Designing a nanobody against an ABC transporter ATP-binding protein

A tyrosine sits on a loop of our target, an ABC transporter ATP-binding protein, with a proline on one side and a leucine on the other. Around it lie more leucines and several arginines, so a nanobody meets both grease and charge here. Every structure and binding effect we discuss is computed, and none is measured.

Here is the target: MLAIEDLHLRRGAGADAYEVELPALRLRAGEVVAVVGDSGCGKSTLLEGVGLLLTPQRLGSYRLGDCASVGQWALRGDDRALAGLRARQLGFVLQSGGLLPYLSAFENLVLPRRLAGLALRDAHLDYAIEALNLGGLLHKMPAALSIGERQRVACVRAMAHGPQLLLADEPTSALDPDNARRLFGLFLELARRREMACLVVSHDRALVREFGLPELAARLGPRKSVFTLAGAAP

And here is the starting nanobody: QVQLVESGGGLVQPGGSLRLSCAASGFDLDDDFNTWVRQAPGKGPEWIAVIDFDGNTHRTDSTKGRFTISRDNAKNTLYLQMTSLKPEDTALYYCAKYDIGYLFILYRGPGTQVTVSS

A model of the two together, with the target as the first chain:
Amino acid sequence: MLAIEDLHLRRGAGADAYEVELPALRLRAGEVVAVVGDSGCGKSTLLEGVGLLLTPQRLGSYRLGDCASVGQWALRGDDRALAGLRARQLGFVLQSGGLLPYLSAFENLVLPRRLAGLALRDAHLDYAIEALNLGGLLHKMPAALSIGERQRVACVRAMAHGPQLLLADEPTSALDPDNARRLFGLFLELARRREMACLVVSHDRALVREFGLPELAARLGPRKSVFTLAGAAP
Amino acid sequence: QVQLVESGGGLVQPGGSLRLSCAASGFDLDDDFNTWVRQAPGKGPEWIAVIDFDGNTHRTDSTKGRFTISRDNAKNTLYLQMTSLKPEDTALYYCAKYDIGYLFILYRGPGTQVTVSS
């Protein structure tokens, strides 16, 4: 379970600073919420803040599972505590796939398990490899993979270590519509199977609606975006 | 608070050698992947060599084994030993820290210029 209250983020300095606010967000295990809004409204800034990569300007609380200390670490910039939490409990999917070019597909997808001190394979990882049809790709270097193949590897990598929270930034935007729908559906199914909460940035409103995802939408102000769940009273 | 500061660049003739250093503060180099990246004028960044938290190293094929990454954990310093330098190695060289869970560069130094010319 993720619970965030009163998160305020700032990008830039002085009069040119852009602010992103998240008054409240709660995700239960297995719950998926989509972050939507126009380009430049701070969706990636929000994801970085929730992902503990950007020190908040203000934060009321941040709870992940049984850990209530996350907010204190975030406000003080405790990089070692945050890096440890990210490595064990967060999974990330980048729009570009983000595979390390000097590692094979297999080496990329098990990397979060190495960082967490886990055995490289387990039954859950093997299931995900099969579900996303990666078996024939494991030995290949990223340069030999198509964009769709790289995204499938990145999706499995993000969940390989069994995190509580998945953060995905436009995970299917580089794919044609049919492949995007298929990968998105498999990604969400795998996350739900392991009861991972998921926050997904997507510009594809039709896809978000097809999967019935609640929408966390930006309300724009002067140099500011406030993200609220659709249908919430102001 | 996290800082990376490169040094050791300069003008060198073809065939020469240089050792680049990257002094790190605010974090321990052996907690993550550390990499050397270069960027020639008008080109995109090119990764050169990486050393992981277990001490395993990888290097790009384009340098044909002429560049070697190493790390001194006691001094919290990353090194790049460059040999048999060629004009095409002319670039800004910088060290970088990744967050492996996020899979992109969180921090980089300002870089040190290497110029290979007669």
């Amino acid at each position: 379970m993720l619970a965030i209250e009163d998160l305020h983020l700032r990008r830039g300095a002085g009069a040119d600073a852009y602010e992103v606010e998240l008054p409240a967000l709660r995700l239960r295990a297995g719950e998926v919420v989509a972050v939507v809004g126009d380009s430049g409204c701070g969706k990636s800034t929000l994801l970085e803040g929730v992902g503990l990569l950007l020190t908040p300007q203000r934060l009321g609380s941040y709870r992940l599972g049984d850990c209530a200390s996350v907010g204190q670490w975030a406000l003080r910039g405790d990089d070692r505590a945050l890096a440890g939490l990210r490595a064990r409990q967060l999974g990330f999917v980048l729009q570009s796939g983000g595979l390390l070019p000097y590692l094979s597909a297999f080496e990329n997808l098990v990397l979060p398990r190495r960082l967490a001190g886990l055995a490289l394979r387990d039954a859950h990882l093997d299931y995900a490899i099969e579900a996303l049809n990666l078996g024939g790709l494991l030995h290949k270097m990223p340069a030999a993979l198509s964009i769709g193949e790289r995204q499938r590897v990145a999706c499995v990598r993000a969940m390989a270590h069994g995190p509580q929270l998945l953060l995905a930034d436009e995970p299917t935007s580089a794919l044609d519509p049919d492949n995007a729908r298929r990968l998105f559906g498999l990604f969400l199914e795998l996350a739900r199977r392991r009861e991972m909460a998921c926050l997904v940035v997507s510009h594809d409103r039709a896809l978000v609606r097809e999967f019935g995802l609640p929408e966390l939408a930006a309300r724009l102000g002067p140099r500011k975006s406030v993200f609220t769940l659709a249908g919430a009273a102001p | 608070q996290v800082q990376l500061v490169e040094s050791g660049g300069g003008l060198v003739q073809p065939g020469g050698s240089l050792r680049l250093s990257c002094a790190a503060s605010g974090f321990d180099l052996d907690d993550d992947f550390n990499t050397w990246v270069r960027q020639a004028p008008g080109k995109g960044p090119e990764w050169i060599a990486v050393i992981d938290f277990d001490g395993n190293t990888h290097r790009t094929d384009s340098t044909k084994g002429r560049f070697t990454i190493s790390r001194d954990n006691a001094k919290n310093t990353l090194y790049l030993q460059m040999t048999s330098l060629k004009p095409e190695d002319t670039a800004l060289y910088y060290c970088a820290k990744y967050d492996i869970g996020y899979l992109f560069i969180l921090y980089r130094g300002p870089g040190t210029q290497v110029t290979v010319s007669s």

We number each chain sequentially, without an antibody scheme. At the start, binder F33, W47, V50 and H58 surround that tyrosine, target Y102. Binder D52 and D54 pair with target R114, while CDR3 reaches across target L53, R86, F92, L111 and L115. Each round is compared with the best design so far, which we call the reference.

We begin with F33L, in CDR1, and the predicted association with the target seems to improve. The phenylalanine rests against target L100, Y102 and L111, whereas the leucine only grazes them. Meanwhile binder F53 gains contact with target L111, and binder V2 with target D79. Perhaps the smaller side chain lets other parts of the binder settle closer. This becomes the reference.

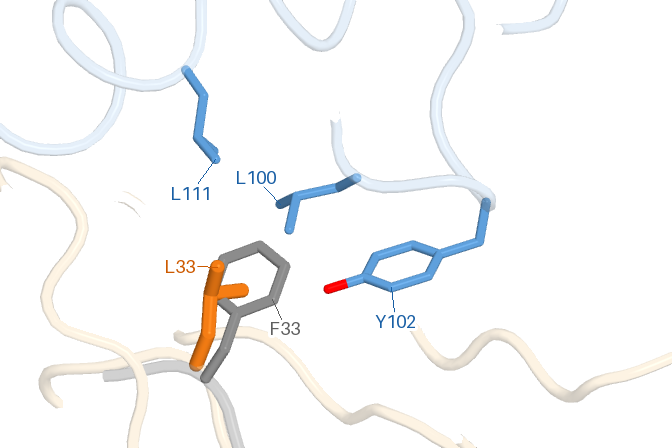
F33L beside target L100, Y102 and L111, with the old side chain gray, the new one orange and target residues blue. Here and below, any dashes link polar atoms that lie close in one sampled model; a bond that most other predictions lack is treated as absent in the text.

Round two is G26R+L33T+F53Y, and the calculation suggests much poorer binding. In the reference, binder G26 and L33 in CDR1 make only glancing contact, while F53 in CDR2 lies against target L111, R114 and L115. The variant cannot be placed reliably. Adding hydroxyl groups near leucines may be costly, but we cannot separate the mutations, and we keep none.

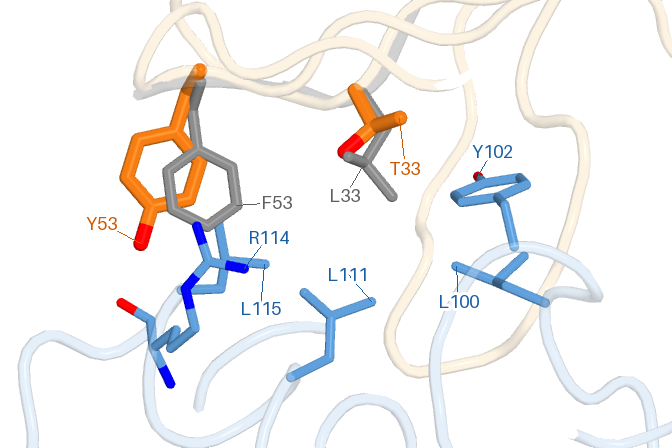
L33T+F53Y laid onto the earlier pose, near target L100, Y102, L111, R114 and L115.

Round three, I100L in CDR3, is predicted to make the binder stick more tightly. The isoleucine touches target L111 and L115. The leucine keeps only L115, and binder F53 also lets go of target L111. Both side chains suit a greasy patch, and the contacts alone do not explain the gain. I100L joins F33L in the reference.

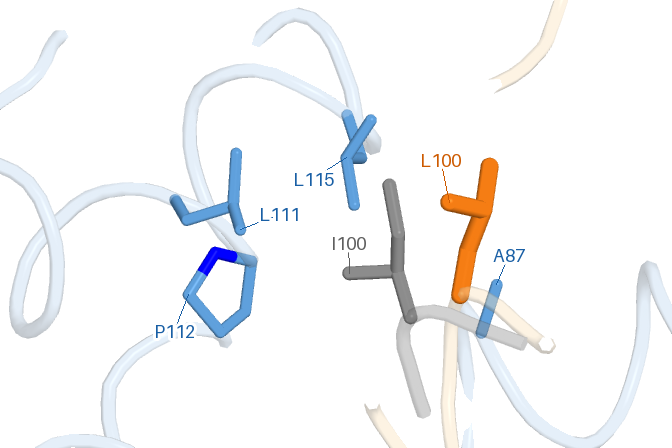
I100L among target A87, L111, P112 and L115.

Carrying G101R in round four, the binder is expected to be severely impaired in binding. This CDR3 glycine brushes target R86, A87 and F92, and with arginine there is no dependable model of the complex. A long, positive side chain may be hard to fit near target R86 with the loop as it stands. The reference stays.

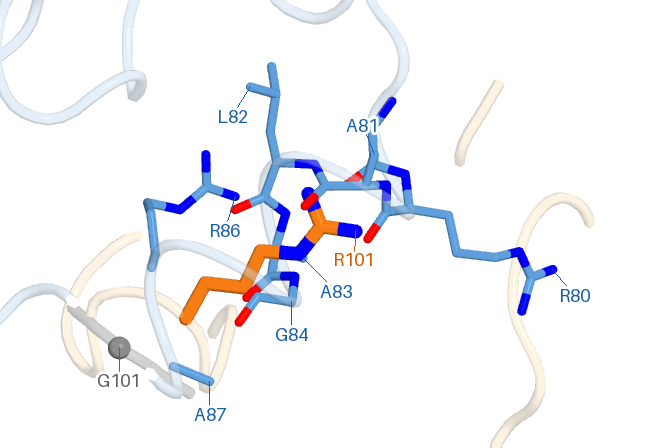
G101R laid onto the earlier pose, near target D79, A83, R86 and A87.

Following G26E+F27Y+D99Q in round five, computed binding is sharply reduced. Binder D99 in CDR3 forms a salt bridge with target R86, which the neutral glutamine scarcely reaches. The CDR1 positions lose their faint touch on target R80, and binder F53 comes off target R114. The lost charge pair is a plausible cause, though it is not tested alone. We drop all three mutations.

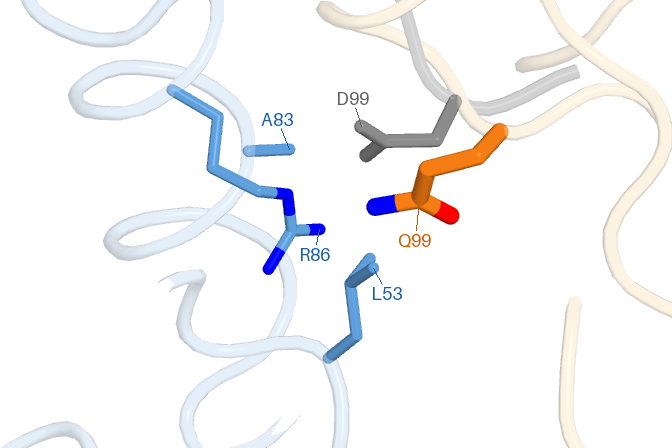
D99Q with target L53, A83 and R86.

Round six tries L103A, in CDR3, and judged against the reference, its modelled hold is far looser. The leucine leans on target L111 and R157, while the alanine meets target L100 instead. New contacts appear further along the loop, but binder D52 loses its salt bridge to target R114, and binder Y102 leaves target L53. The leucine seems to support this arrangement of the loop, and the reference retains it.

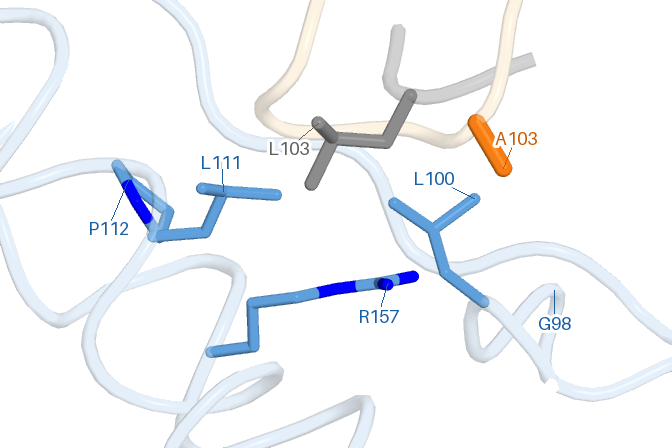
Binder L103A near target L100, L111 and R157.

With Y102R in the binder's CDR3, round seven, the predicted association deteriorates badly. The tyrosine nestles against target L53, F92 and L94. The arginine still touches L53 and hydrogen bonds to its backbone, but it gives up the rest of that patch and sits near target R86 as the binder shifts. Lost hydrophobic contact and an uncompensated like charge probably both hurt. We set it aside.

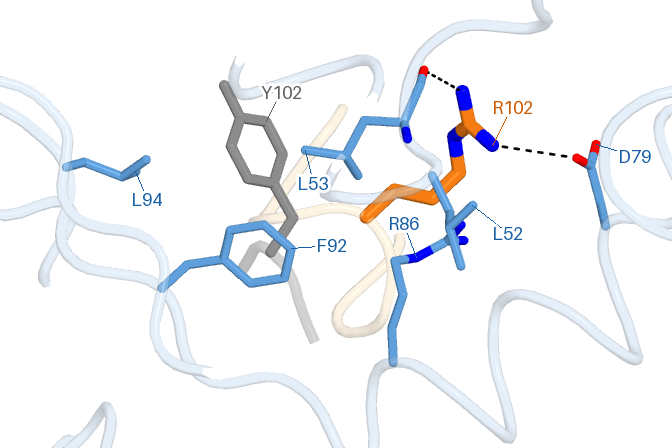
Binder Y102R with target L53, D79, R86, F92 and L94.

Round eight combines Y98I+G101R+L106E, all in CDR3, and the calculation points to much poorer binding. In the reference, binder Y98 rests on target L100 and binder L106 on target L53. The variant yields no trustworthy placement, so we have no new contacts to read. Putting a charge against a leucine could contribute, but G101R alone already does great harm. The reference is unchanged.

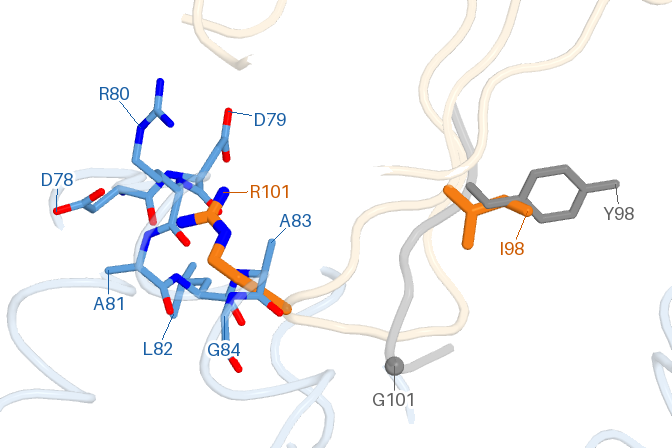
Y98I+G101R laid onto the earlier pose, with target residues D78 through G84.

In round nine, F27E+D28N+F53W is predicted to make the binder stick far less tightly. The mutations remove the charge that binder D28 uses in a salt bridge with target R80, replace the lightly touching F27 next door, and enlarge the ring facing target R114 and L115. No reliable complex emerges, so the cause stays open and the reference stands.

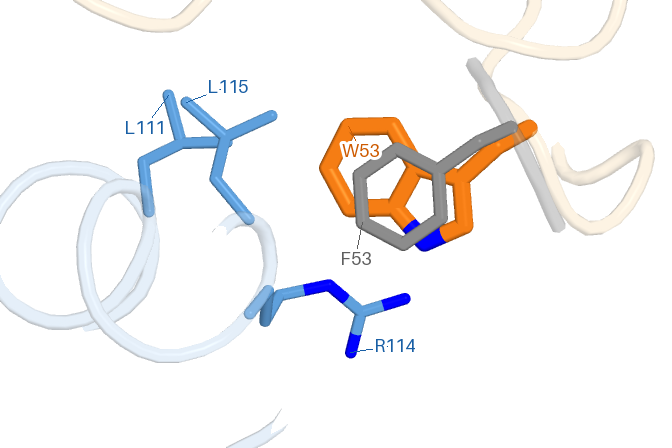
F53W beside target L111, R114 and L115.

Round ten brings H58R+G101R+L106E, and the binder is impaired in predicted binding. In a shifted pose, binder R58 bonds to the backbone of target Y102 and pairs with target E107, and binder R101 settles on target A87. However, binder position 106 loses target L53, and the salt bridges from binder D52 to target R114 and binder D99 to target R86 disappear. The losses appear to outweigh the gains, and nothing is carried forward.

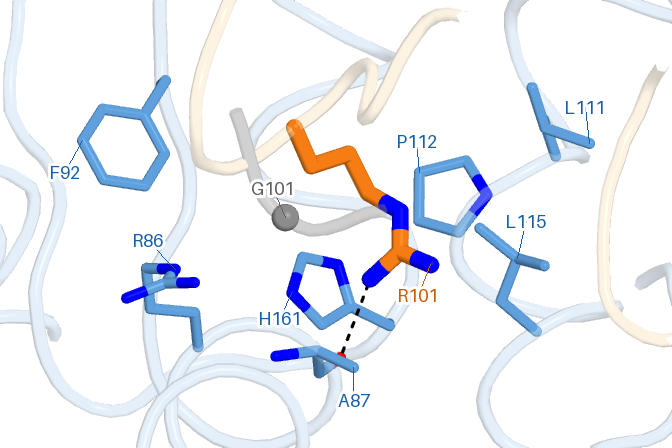
G101R among target R86, A87, F92 and L115.

Following F104Y in round eleven, computed binding is essentially unaltered. Either ring at this CDR3 position lies against target L94, so the added hydroxyl seems to be tolerated without offering anything useful. The reference keeps its phenylalanine.

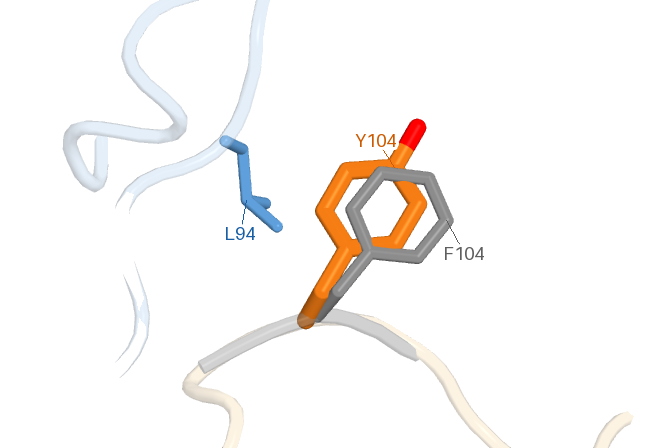
F104Y next to target L94.

Round twelve takes H58R alone, in CDR2, and its modelled hold is looser than that of the reference. The histidine rests on target Y102, while the arginine hydrogen bonds to that residue's backbone and forms a salt bridge with target E107. Elsewhere, binder D52 loses target R114, and binder Y102 trades target L94 for G51 and R86. An attractive local bond may therefore carry a cost across the interface. We stay with the reference.

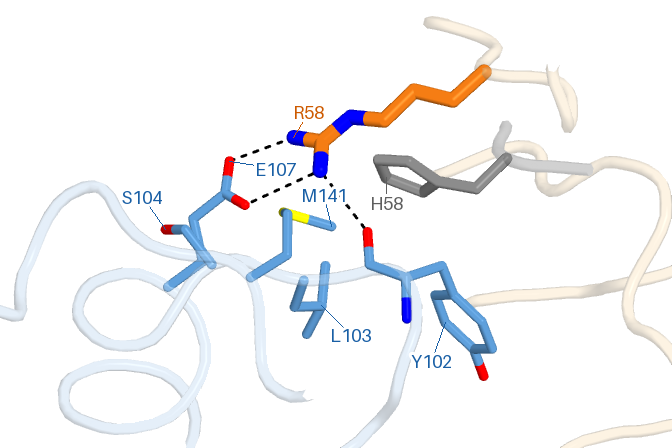
H58R with target Y102, L103, S104 and E107.

With G101R+Y102R+L103A in round thirteen, the predicted association seems to improve. Each of these mutations does great harm alone, yet together they give CDR3 a new arrangement in a shifted pose. Binder R101 lies along target A83 and L115 and makes a backbone hydrogen bond to target R86. Binder R102 holds target L53 and is still near R86, but now has a salt bridge to target D79. Binder A103 moves from target L111 and R157 to the L53, F92 and L94 patch that the tyrosine has vacated.

The salt bridge from binder D99 to target R86 is gone, and binder H58 leaves target Y102 as binder T35 arrives there. We can infer that the mutations depend on one another, with the alanine covering the hydrophobic patch while the arginines find other partners. All three enter the reference.

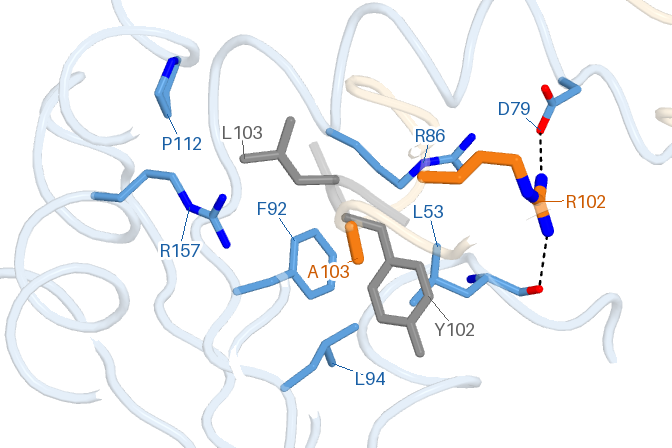
Binder Y102R+L103A with target L53, D79, R86, F92 and L94.

Round fourteen is F104Q, and the calculation suggests much poorer binding. In the rearranged loop, binder F104 lies against target R157, and with glutamine the binder finds no convincing position. Since tyrosine is tolerated here in the earlier arrangement, an aromatic ring may be what matters. The phenylalanine remains.

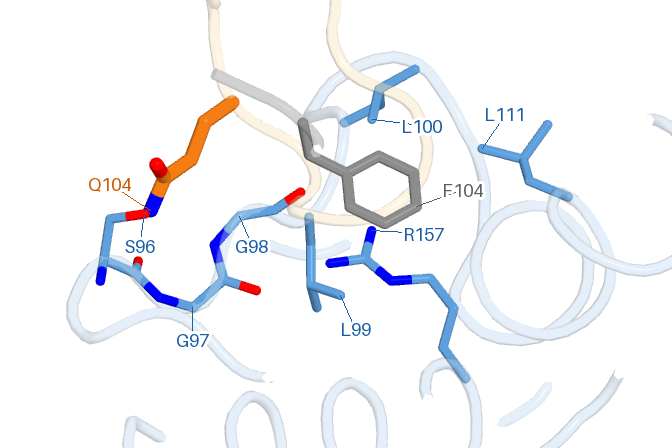
F104Q laid onto the earlier pose, near target G98, L100, L111 and R157.

In round fifteen, H58K is predicted to make the binder stick more tightly. The histidine by now has no stable partner, and the lysine adds a hydrogen bond to the backbone of target Y102 and a salt bridge to target E107. Arginine makes those same bonds in earlier rounds, but this time binder D52 keeps target R114. Both the side chain and the surrounding design differ, so we cannot say which accounts for the contrast. We keep the lysine.

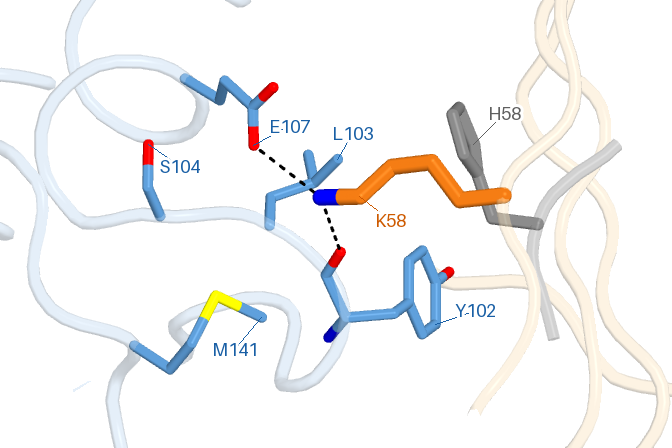
H58K with target Y102, L103, S104 and E107.

The best design overall carries F33L+H58K+I100L+G101R+Y102R+A103 in place of the original residues, the last from L103A. Its complex is confidently modelled, and its predicted binding is far better than at the start.

Here is its sequence: QVQLVESGGGLVQPGGSLRLSCAASGFDLDDDLNTWVRQAPGKGPEWIAVIDFDGNTKRTDSTKGRFTISRDNAKNTLYLQMTSLKPEDTALYYCAKYDLRRAFILYRGPGTQVTVSS

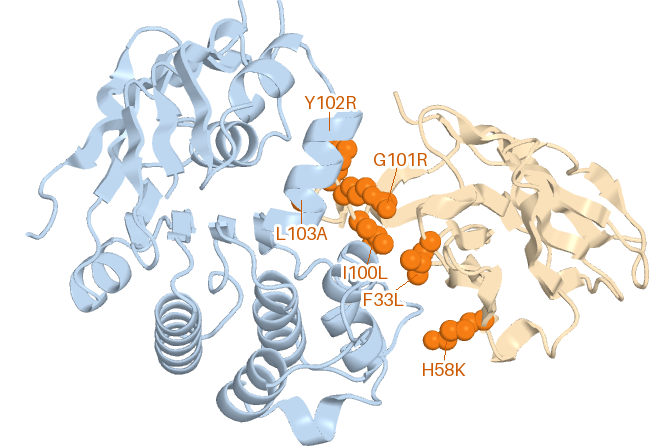
The whole final complex, with the target pale blue, the binder pale orange and the side chains that differ from the start as orange spheres.

So what does this target want? Around its loop from L100 to L103, the predictions favor a largely hydrophobic cradle of binder L33, T35, W47, V50 and Y98, with K58 reaching target E107. They favor acidic binder residues at 52 and 54 and a phenylalanine at 53 against target R114, and a leucine at binder position 100 against target L111 and L115. Further along CDR3, they favor R101, R102 and A103 as a set, engaging target A83, D79 and the patch around F92, followed by an aromatic ring at binder position 104 against target R157.

The predictions argue against installing that set piecemeal, against swapping the ring at 104 for glutamine, and against gaining a salt bridge at the expense of the pairing with target R114. They favor added charge when it finds a partner and the hydrophobic surface stays covered.